# Side-chain changes in a minibinder for a DUF1579 protein

The target is a DUF1579 domain-containing protein from Nonomuraea.

Target sequence: MSNDPALQALARLVGTWKITGGHEGTVTYRWMNDHFLQQDVRLGDTFGIEIIGRERKLMAEPGADITSRYYGDDGSTLGYTYEILGDTLTIWAGERGSPAYYQGTFSADDTTLNGAWVYPGGGGYISNAERVS

Starting binder: NSKSPHDFAKLFLTVIDYILENPDDDQSEAGYVKVFKEIAKELGIEISEKMIRRSAKAFREFLLRQQ

The two are predicted to dock like this:
């Protein structure tokens, strides 16, 4: 068993969610293995996958933060940083502390995750998730 | 006009890479605004002048805190 509560907290995301707000579609999270969570995204006509975990070079210690790499249908790759603290999920575009980030709050039964993406300097869009499985 | 939740992340992350790779460029807010405008155009991302200025200011403040 891994002694990694921060990584284990990502299990709250596992399943399929209907996304509403600024963009609409479906997100599915599943464990690839004991180290990485895979997100499959389909929002409108766009789709991609995102691999979330603690990256490491061979024989090195895993990174201090939980990070991801998104692979989009236009060939782009983007990095994010994930944190669940209490019931709050934060996803920074890039590194921890980025002024471009998502923040949402899980309901007590993990059936909703309501939040928003925030742009640098203010503004953004609502992004809410409702569990369908 | 953003068509995916990742369009803004593309802009932001490309700008941060460019700024970090070009430390001899103008590091003022105006310099950051210029970089945001050029990269938004290159990526085909519609963003208002007001939002560019706000983003450039916030982004520059973020990078200064990392030092």

Every structure and binding effect described here is computed, not measured.

## 1. F62L

Binder F62, in helix 3, rests against target loop residues G97, S98 and P99. Is F62L an improvement over the starting binder, our first template?

Prediction: No, it's a step backward. The mutant cannot be placed reliably on the target. Leucine stays hydrophobic, but may cover this loop less well than a flat ring.

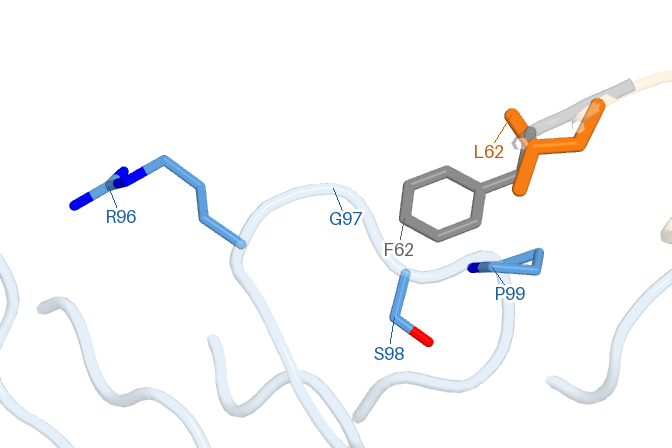
F62L, with the old side chain in gray, the new one in orange and target residues R96 to P99 in blue. Dashes in these pictures mark polar contacts in a single prediction; some don't hold up in repeat predictions, and the text doesn't count them.

## 2. F62V

What would you expect if F62V put valine against the same target loop?

Prediction: Expect weaker binding, likely. Again no dependable bound arrangement emerges. Valine also lacks the ring's broad face, and the template keeps F62.

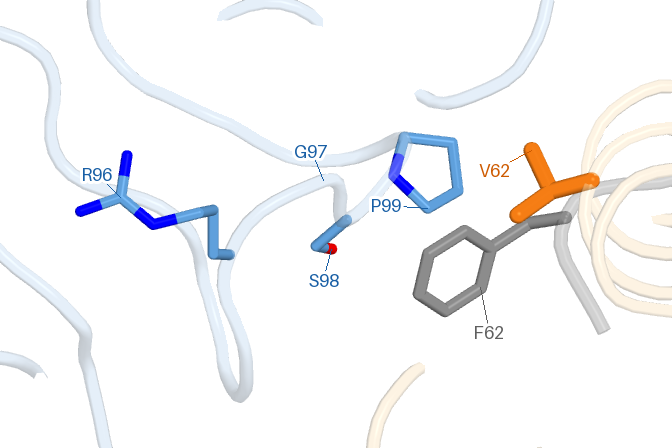
F62V beside target R96, G97, S98 and P99.

## 3. H6V+A58W

Binder H6, in helix 1, touches target Y70 and L78 and hydrogen-bonds to Y80. Binder A58, in helix 3, meets target P120. Should H6V+A58W go into affinity maturation?

Prediction: No; it seems to undermine binding badly. The binder's placement becomes uncertain. Valine cannot make histidine's hydrogen bond and tryptophan may crowd the target loop, so either could be responsible.

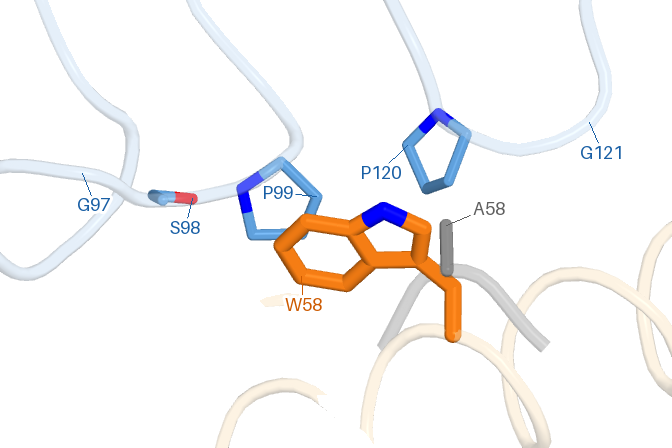
A58W near target P99, P120 and G121.

## 4. H6K

What's the likely effect of H6K alone, at that same contact with target Y70, L78 and Y80?

Prediction: Likely a gain in binding. Lysine preserves these interactions, while binder S4 gains a hydrogen bond to target T46 and binder P5 settles against it. Perhaps the flexible side chain lets the neighboring loop sit better. This mutant becomes the template.

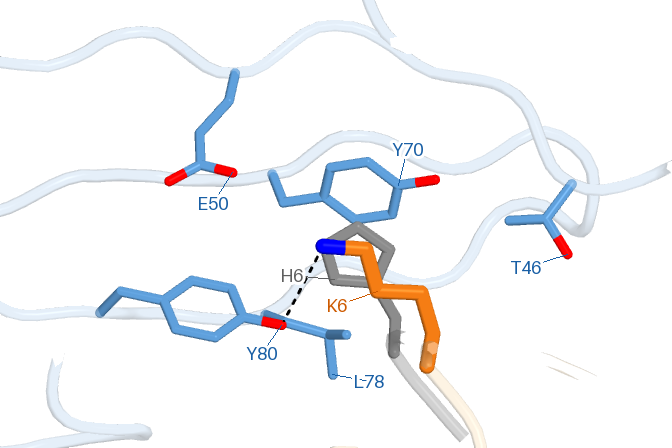
H6K among target T46, Y70, L78 and Y80.

## 5. S2L+K6F

Binder S2, in the N-terminal loop, only grazes target H23, while binder K6 holds the hydrogen bond to target Y80. Does S2L+K6F improve on the template?

Prediction: No, it's a large step backward. The binder shifts: L2 finds no lasting partner, F6 touches only target Y70, and S4 loses its bond to target T46. This mutant alone cannot separate the two changes.

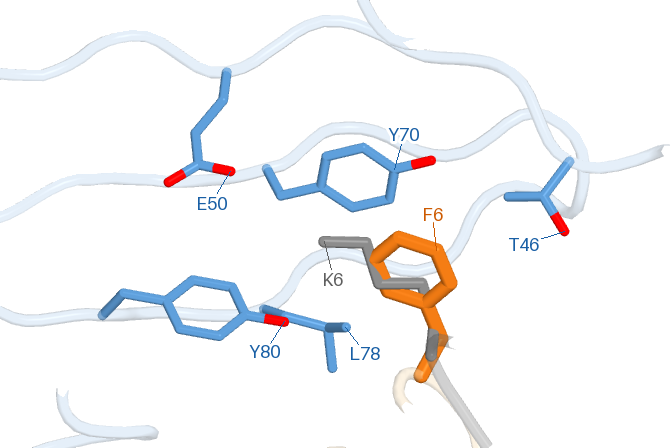
K6F with target T46, Y70, L78 and Y80.

## 6. F12S

Binder F12, in helix 1, lies against target A100 and P120. What would you expect from F12S?

Prediction: Expect much weaker binding, probably. Serine hardly reaches either residue. Small and polar, it presumably leaves this nonpolar patch poorly covered.

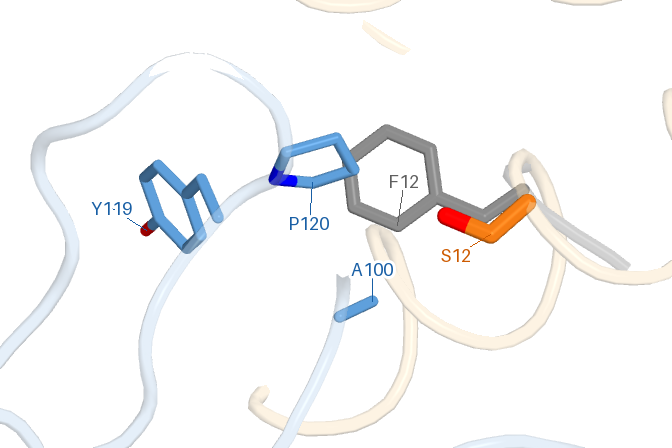
F12S facing target A100, Y119 and P120.

## 7. S2N+I16R

Binder S2 brushes target H23, and binder I16, in helix 1, has no consistent target partner. Should S2N+I16R be carried forward?

Prediction: Yes; it seems to boost binding. R16 forms a salt bridge with target E95, which binder F62 now also touches. N2 merely skims target H23 and Y119. The charge pair is a plausible explanation, though neither change is tested alone. Both enter the template.

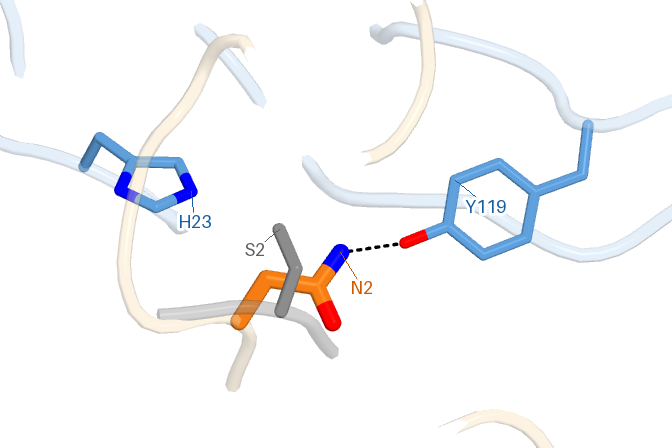
S2N near target H23 and Y119.

## 8. F12A

Binder F12 still covers target A100 and P120. What's the likely effect of F12A?

Prediction: Likely a large loss in binding. Alanine scarcely meets the patch and the binder moves, bringing M51 onto target G121 and F62 away from target E95. Since alanine and serine both fare poorly, lost bulk seems the common cause.

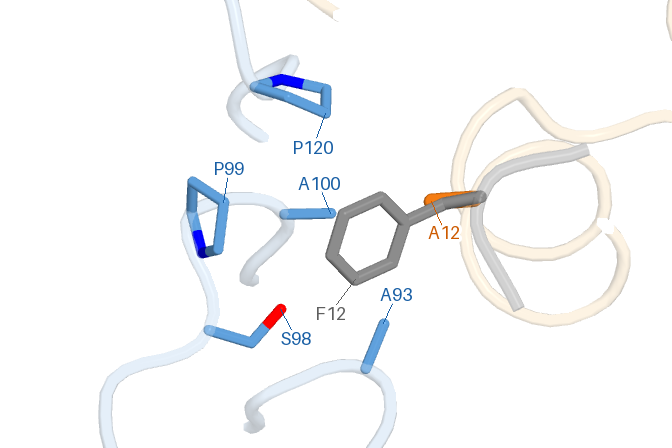
F12A with target P99, A100 and P120.

## 9. K6F

Binder K6 lies along target Y70 and L78 and bonds to Y80. Is K6F alone an improvement over the template?

Prediction: No, it's on par. The ring contacts target T46, Y70 and L78, perhaps offsetting the missing hydrogen bond. That casts suspicion on S2L in mutant 5, although the template has since changed. K6 stays.

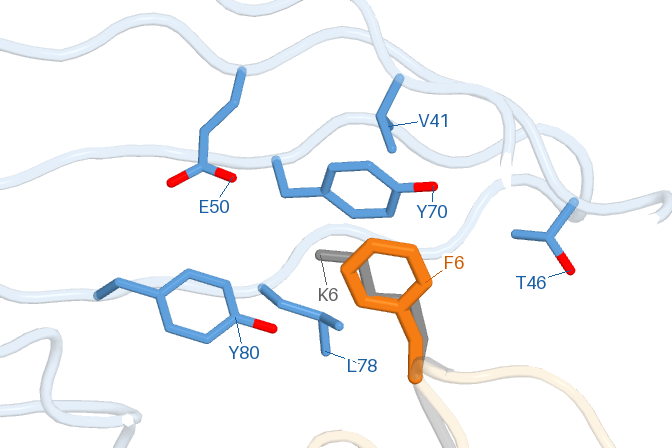
K6F surrounded by target T46, Y70, L78 and Y80.

## 10. L13Y+S55F

Binder L13, in helix 1, leans on target L78. Binder S55, in helix 3, touches target P120 and hydrogen-bonds to its backbone. What would you expect from L13Y+S55F?

Prediction: Expect far weaker binding, likely. No trustworthy complex results. Either ring might be too bulky, and phenylalanine has no hydroxyl to preserve serine's bond.

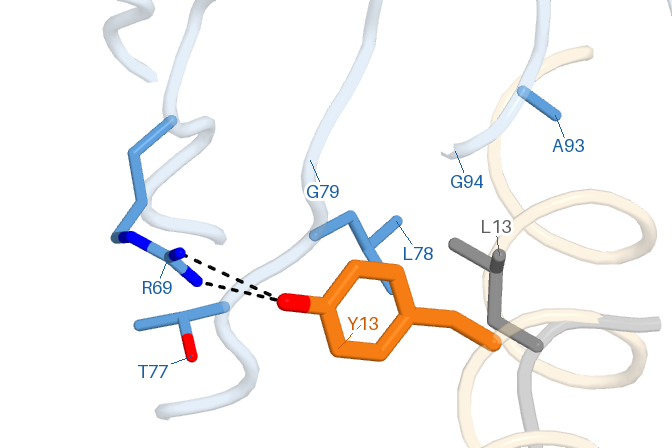
L13Y near target L78, G79 and A93.

## 11. S4Q

Binder S4, in the N-terminal loop, hydrogen-bonds to target T46. Does S4Q belong in affinity maturation?

Prediction: No; it seems to weaken binding sharply. Glutamine only brushes target H23 and T46, and the bond disappears. It is still polar, but may be too long for the spacing that suits serine.

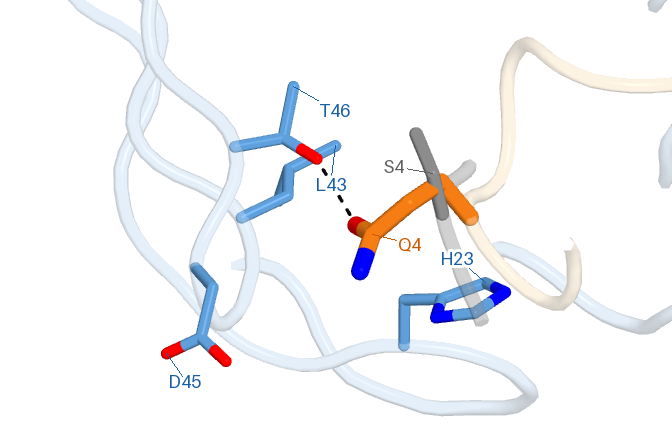
S4Q beside target H23, L43, D45 and T46.

## 12. R54A

Binder R54, in helix 3, makes only glancing contact with target P120, G121 and G122. What's the likely effect of R54A?

Prediction: Likely stronger binding. Alanine nestles against target P120, while binder M51 reaches target G123 and binder A58 reaches target P99. Removing a long, charged side chain may let the helix sit closer. The template takes R54A.

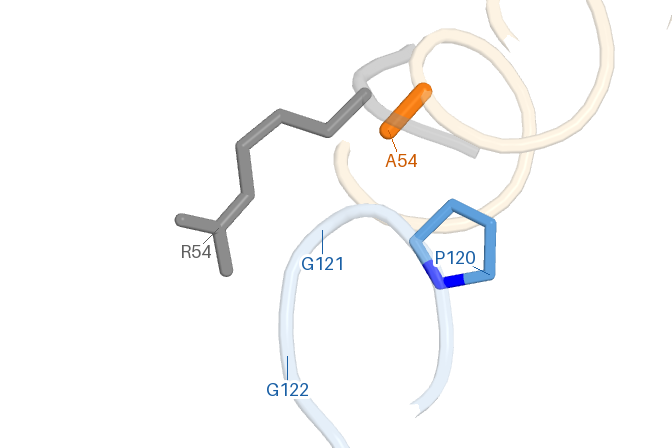
R54A alongside target P120, G121 and G122.

## 13. N2Q+A58I

Binder N2 now has no stable target contact, while binder A58 sits against target P99 and P120. Does N2Q+A58I beat the template?

Prediction: No, it's a step backward. Q2 remains unengaged and I58 meets the same prolines, so the contacts don't explain the loss.

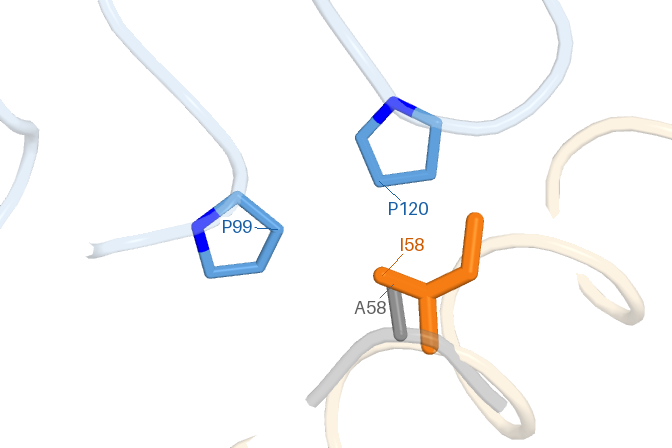
A58I with target P99 and P120.

## 14. P5N+F62Y

Binder loop residue P5 touches target H23, L43 and T46, and its backbone bonds to target Y125. Binder F62 covers target E95 and G97 to P99. What would you expect from P5N+F62Y?

Prediction: Expect much weaker binding, probably. N5 hydrogen-bonds to target H23, Y119 and Y125, and Y62 to target E95, yet binder S4 loses its bond to target T46. New polar contacts may not repay a rearranged binder loop, though either change could contribute.

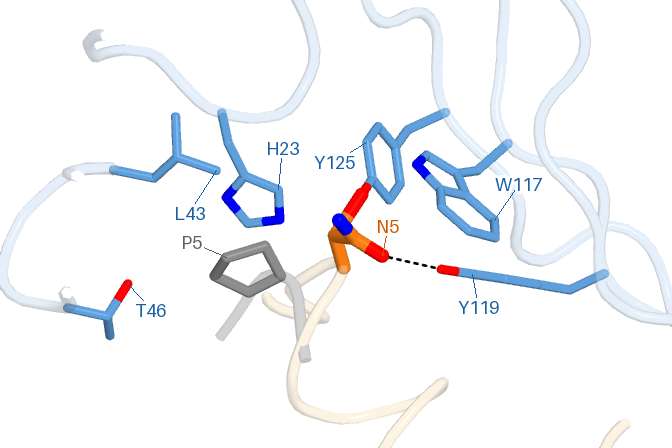
P5N among target H23, T46, W117, Y119 and Y125.

## 15. P5K

Should P5K, which replaces just that proline against target H23, L43 and T46, go forward?

Prediction: No; it seems to undermine binding severely. Lysine finds no steady partner, and binder S4 and K6 lose their bonds to target T46 and Y80, respectively. Proline's rigid ring probably both fits the surface and positions its neighbors.

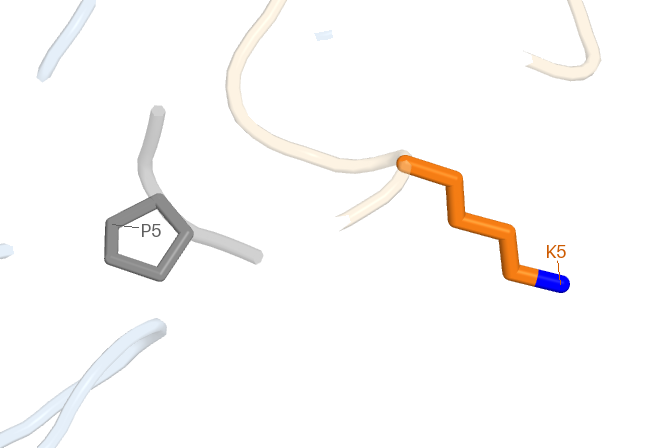
P5K, with the old binder overlaid on the new pose and no target residue close enough to draw.

## 16. A9P+F59L

Binder A9, in helix 1, lightly touches target L78 and Y80. Binder F59, in helix 3, skims target P99. What's the likely effect of A9P+F59L?

Prediction: Likely a gain in binding. Both positions stay in faint contact, with P9 also grazing target Y119. The contacts offer no clear reason, and proline usually strains a helix. Both changes join the template.

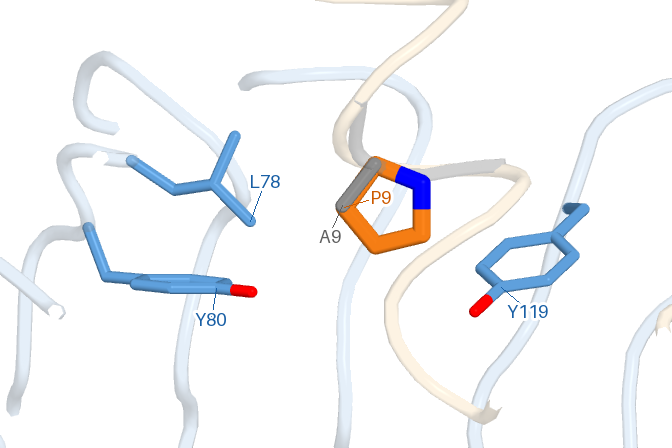
A9P near target L78, Y80 and Y119.

## 17. K6F+M51E

Binder K6 still bonds to target Y80, and binder M51, in helix 3, lies across target Y119, G121 and G123. Is K6F+M51E an improvement?

Prediction: No, it's about level. F6 again meets target T46, Y70 and L78. E51 trades methionine's packing for a hydrogen bond to the backbone of target G123, and binder P9 presses against target Y119. Gains and losses may cancel, and the template stands.

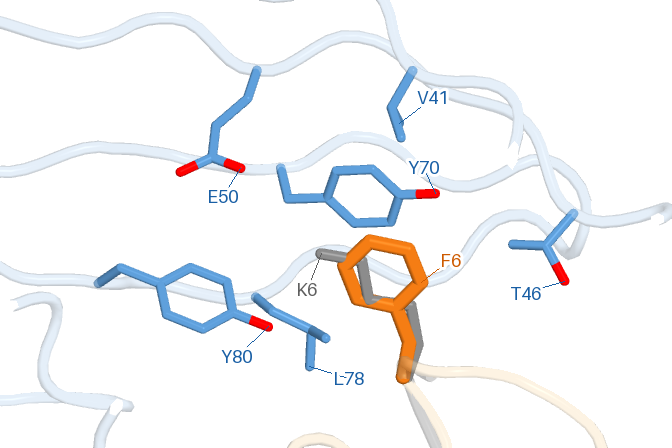
K6F near target V41, T46, Y70, L78 and Y80.

## 18. F8V

Binder F8, in helix 1, spans target A100, Y119 and P120. What would you expect from F8V?

Prediction: Expect far weaker binding, likely. Valine retains only target Y119, and is apparently too short to bridge the two target loops.

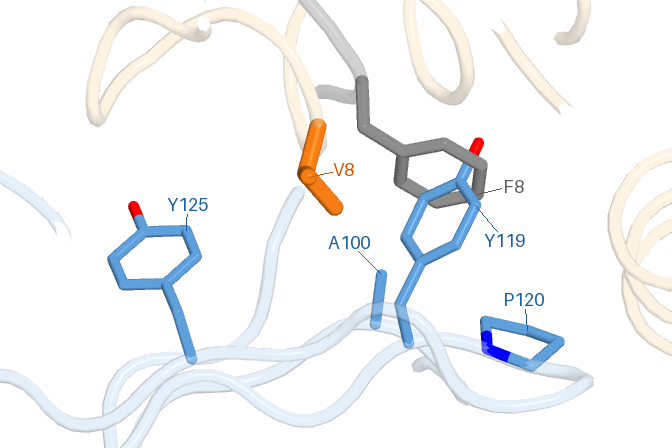
F8V facing target A100, Y119, P120 and Y125.

## 19. R65K

Binder R65, in helix 3, just reaches target G97. Should R65K go into affinity maturation?

Prediction: Optional; binding seems unaffected. Lysine keeps the positive charge and makes no persistent contact, suggesting there is little here to lose. R65 stays.

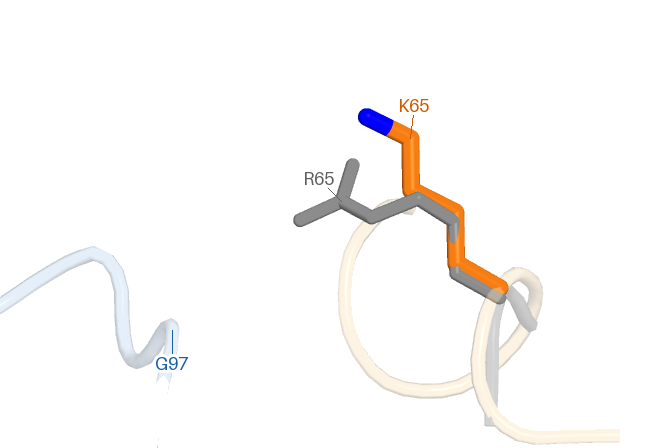
R65K near target G97.

## What this target wants

The best-ranked design is mutant 16, which carries S2N+H6K+A9P+I16R+R54A+F59L. It is predicted to bind far better than the start, with a confidently modelled interface.

Final sequence: NNKSPKDFPKLFLTVRDYILENPDDDQSEAGYVKVFKEIAKELGIEISEKMIRASAKALREFLLRQQ

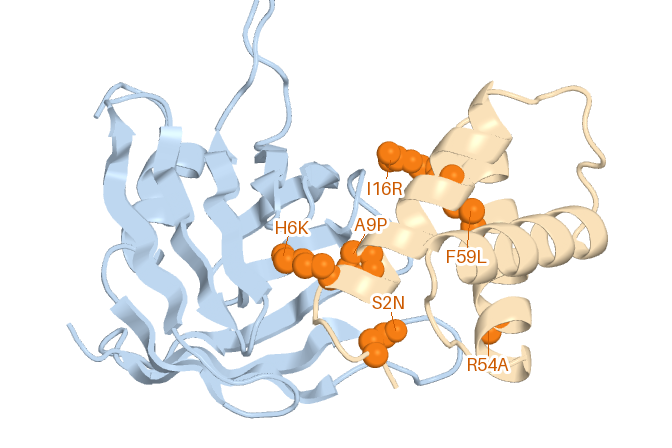
The final complex, with the target in pale blue, the binder in pale orange and side chains that differ from the start as orange spheres.

The predictions favor phenylalanines at binder positions 8, 12 and 62, covering the target loops around P99, A100 and P120. Every smaller replacement tried there ranks lower, especially at 8 and 12. Nearby, they favor alanine at binder positions 54 and 58, where helix 3 meets the target's prolines, although the evidence against bulk at 58 comes only from paired changes.

In the binder's N-terminal loop, they favor a short hydrogen-bonding serine at 4 for target T46 and a rigid proline at 5. Position 6 accepts lysine or, in the later templates, phenylalanine against target Y70 and L78. Binder L13 adds nonpolar contact with target L78 and A93, while the positive binder residues K10 and R16 pair with target D74 and E95.

The changes to avoid, by these predictions, are shrinking the three interface phenylalanines, disturbing binder S4 or P5, and putting large rings at binder positions 13 and 55 together.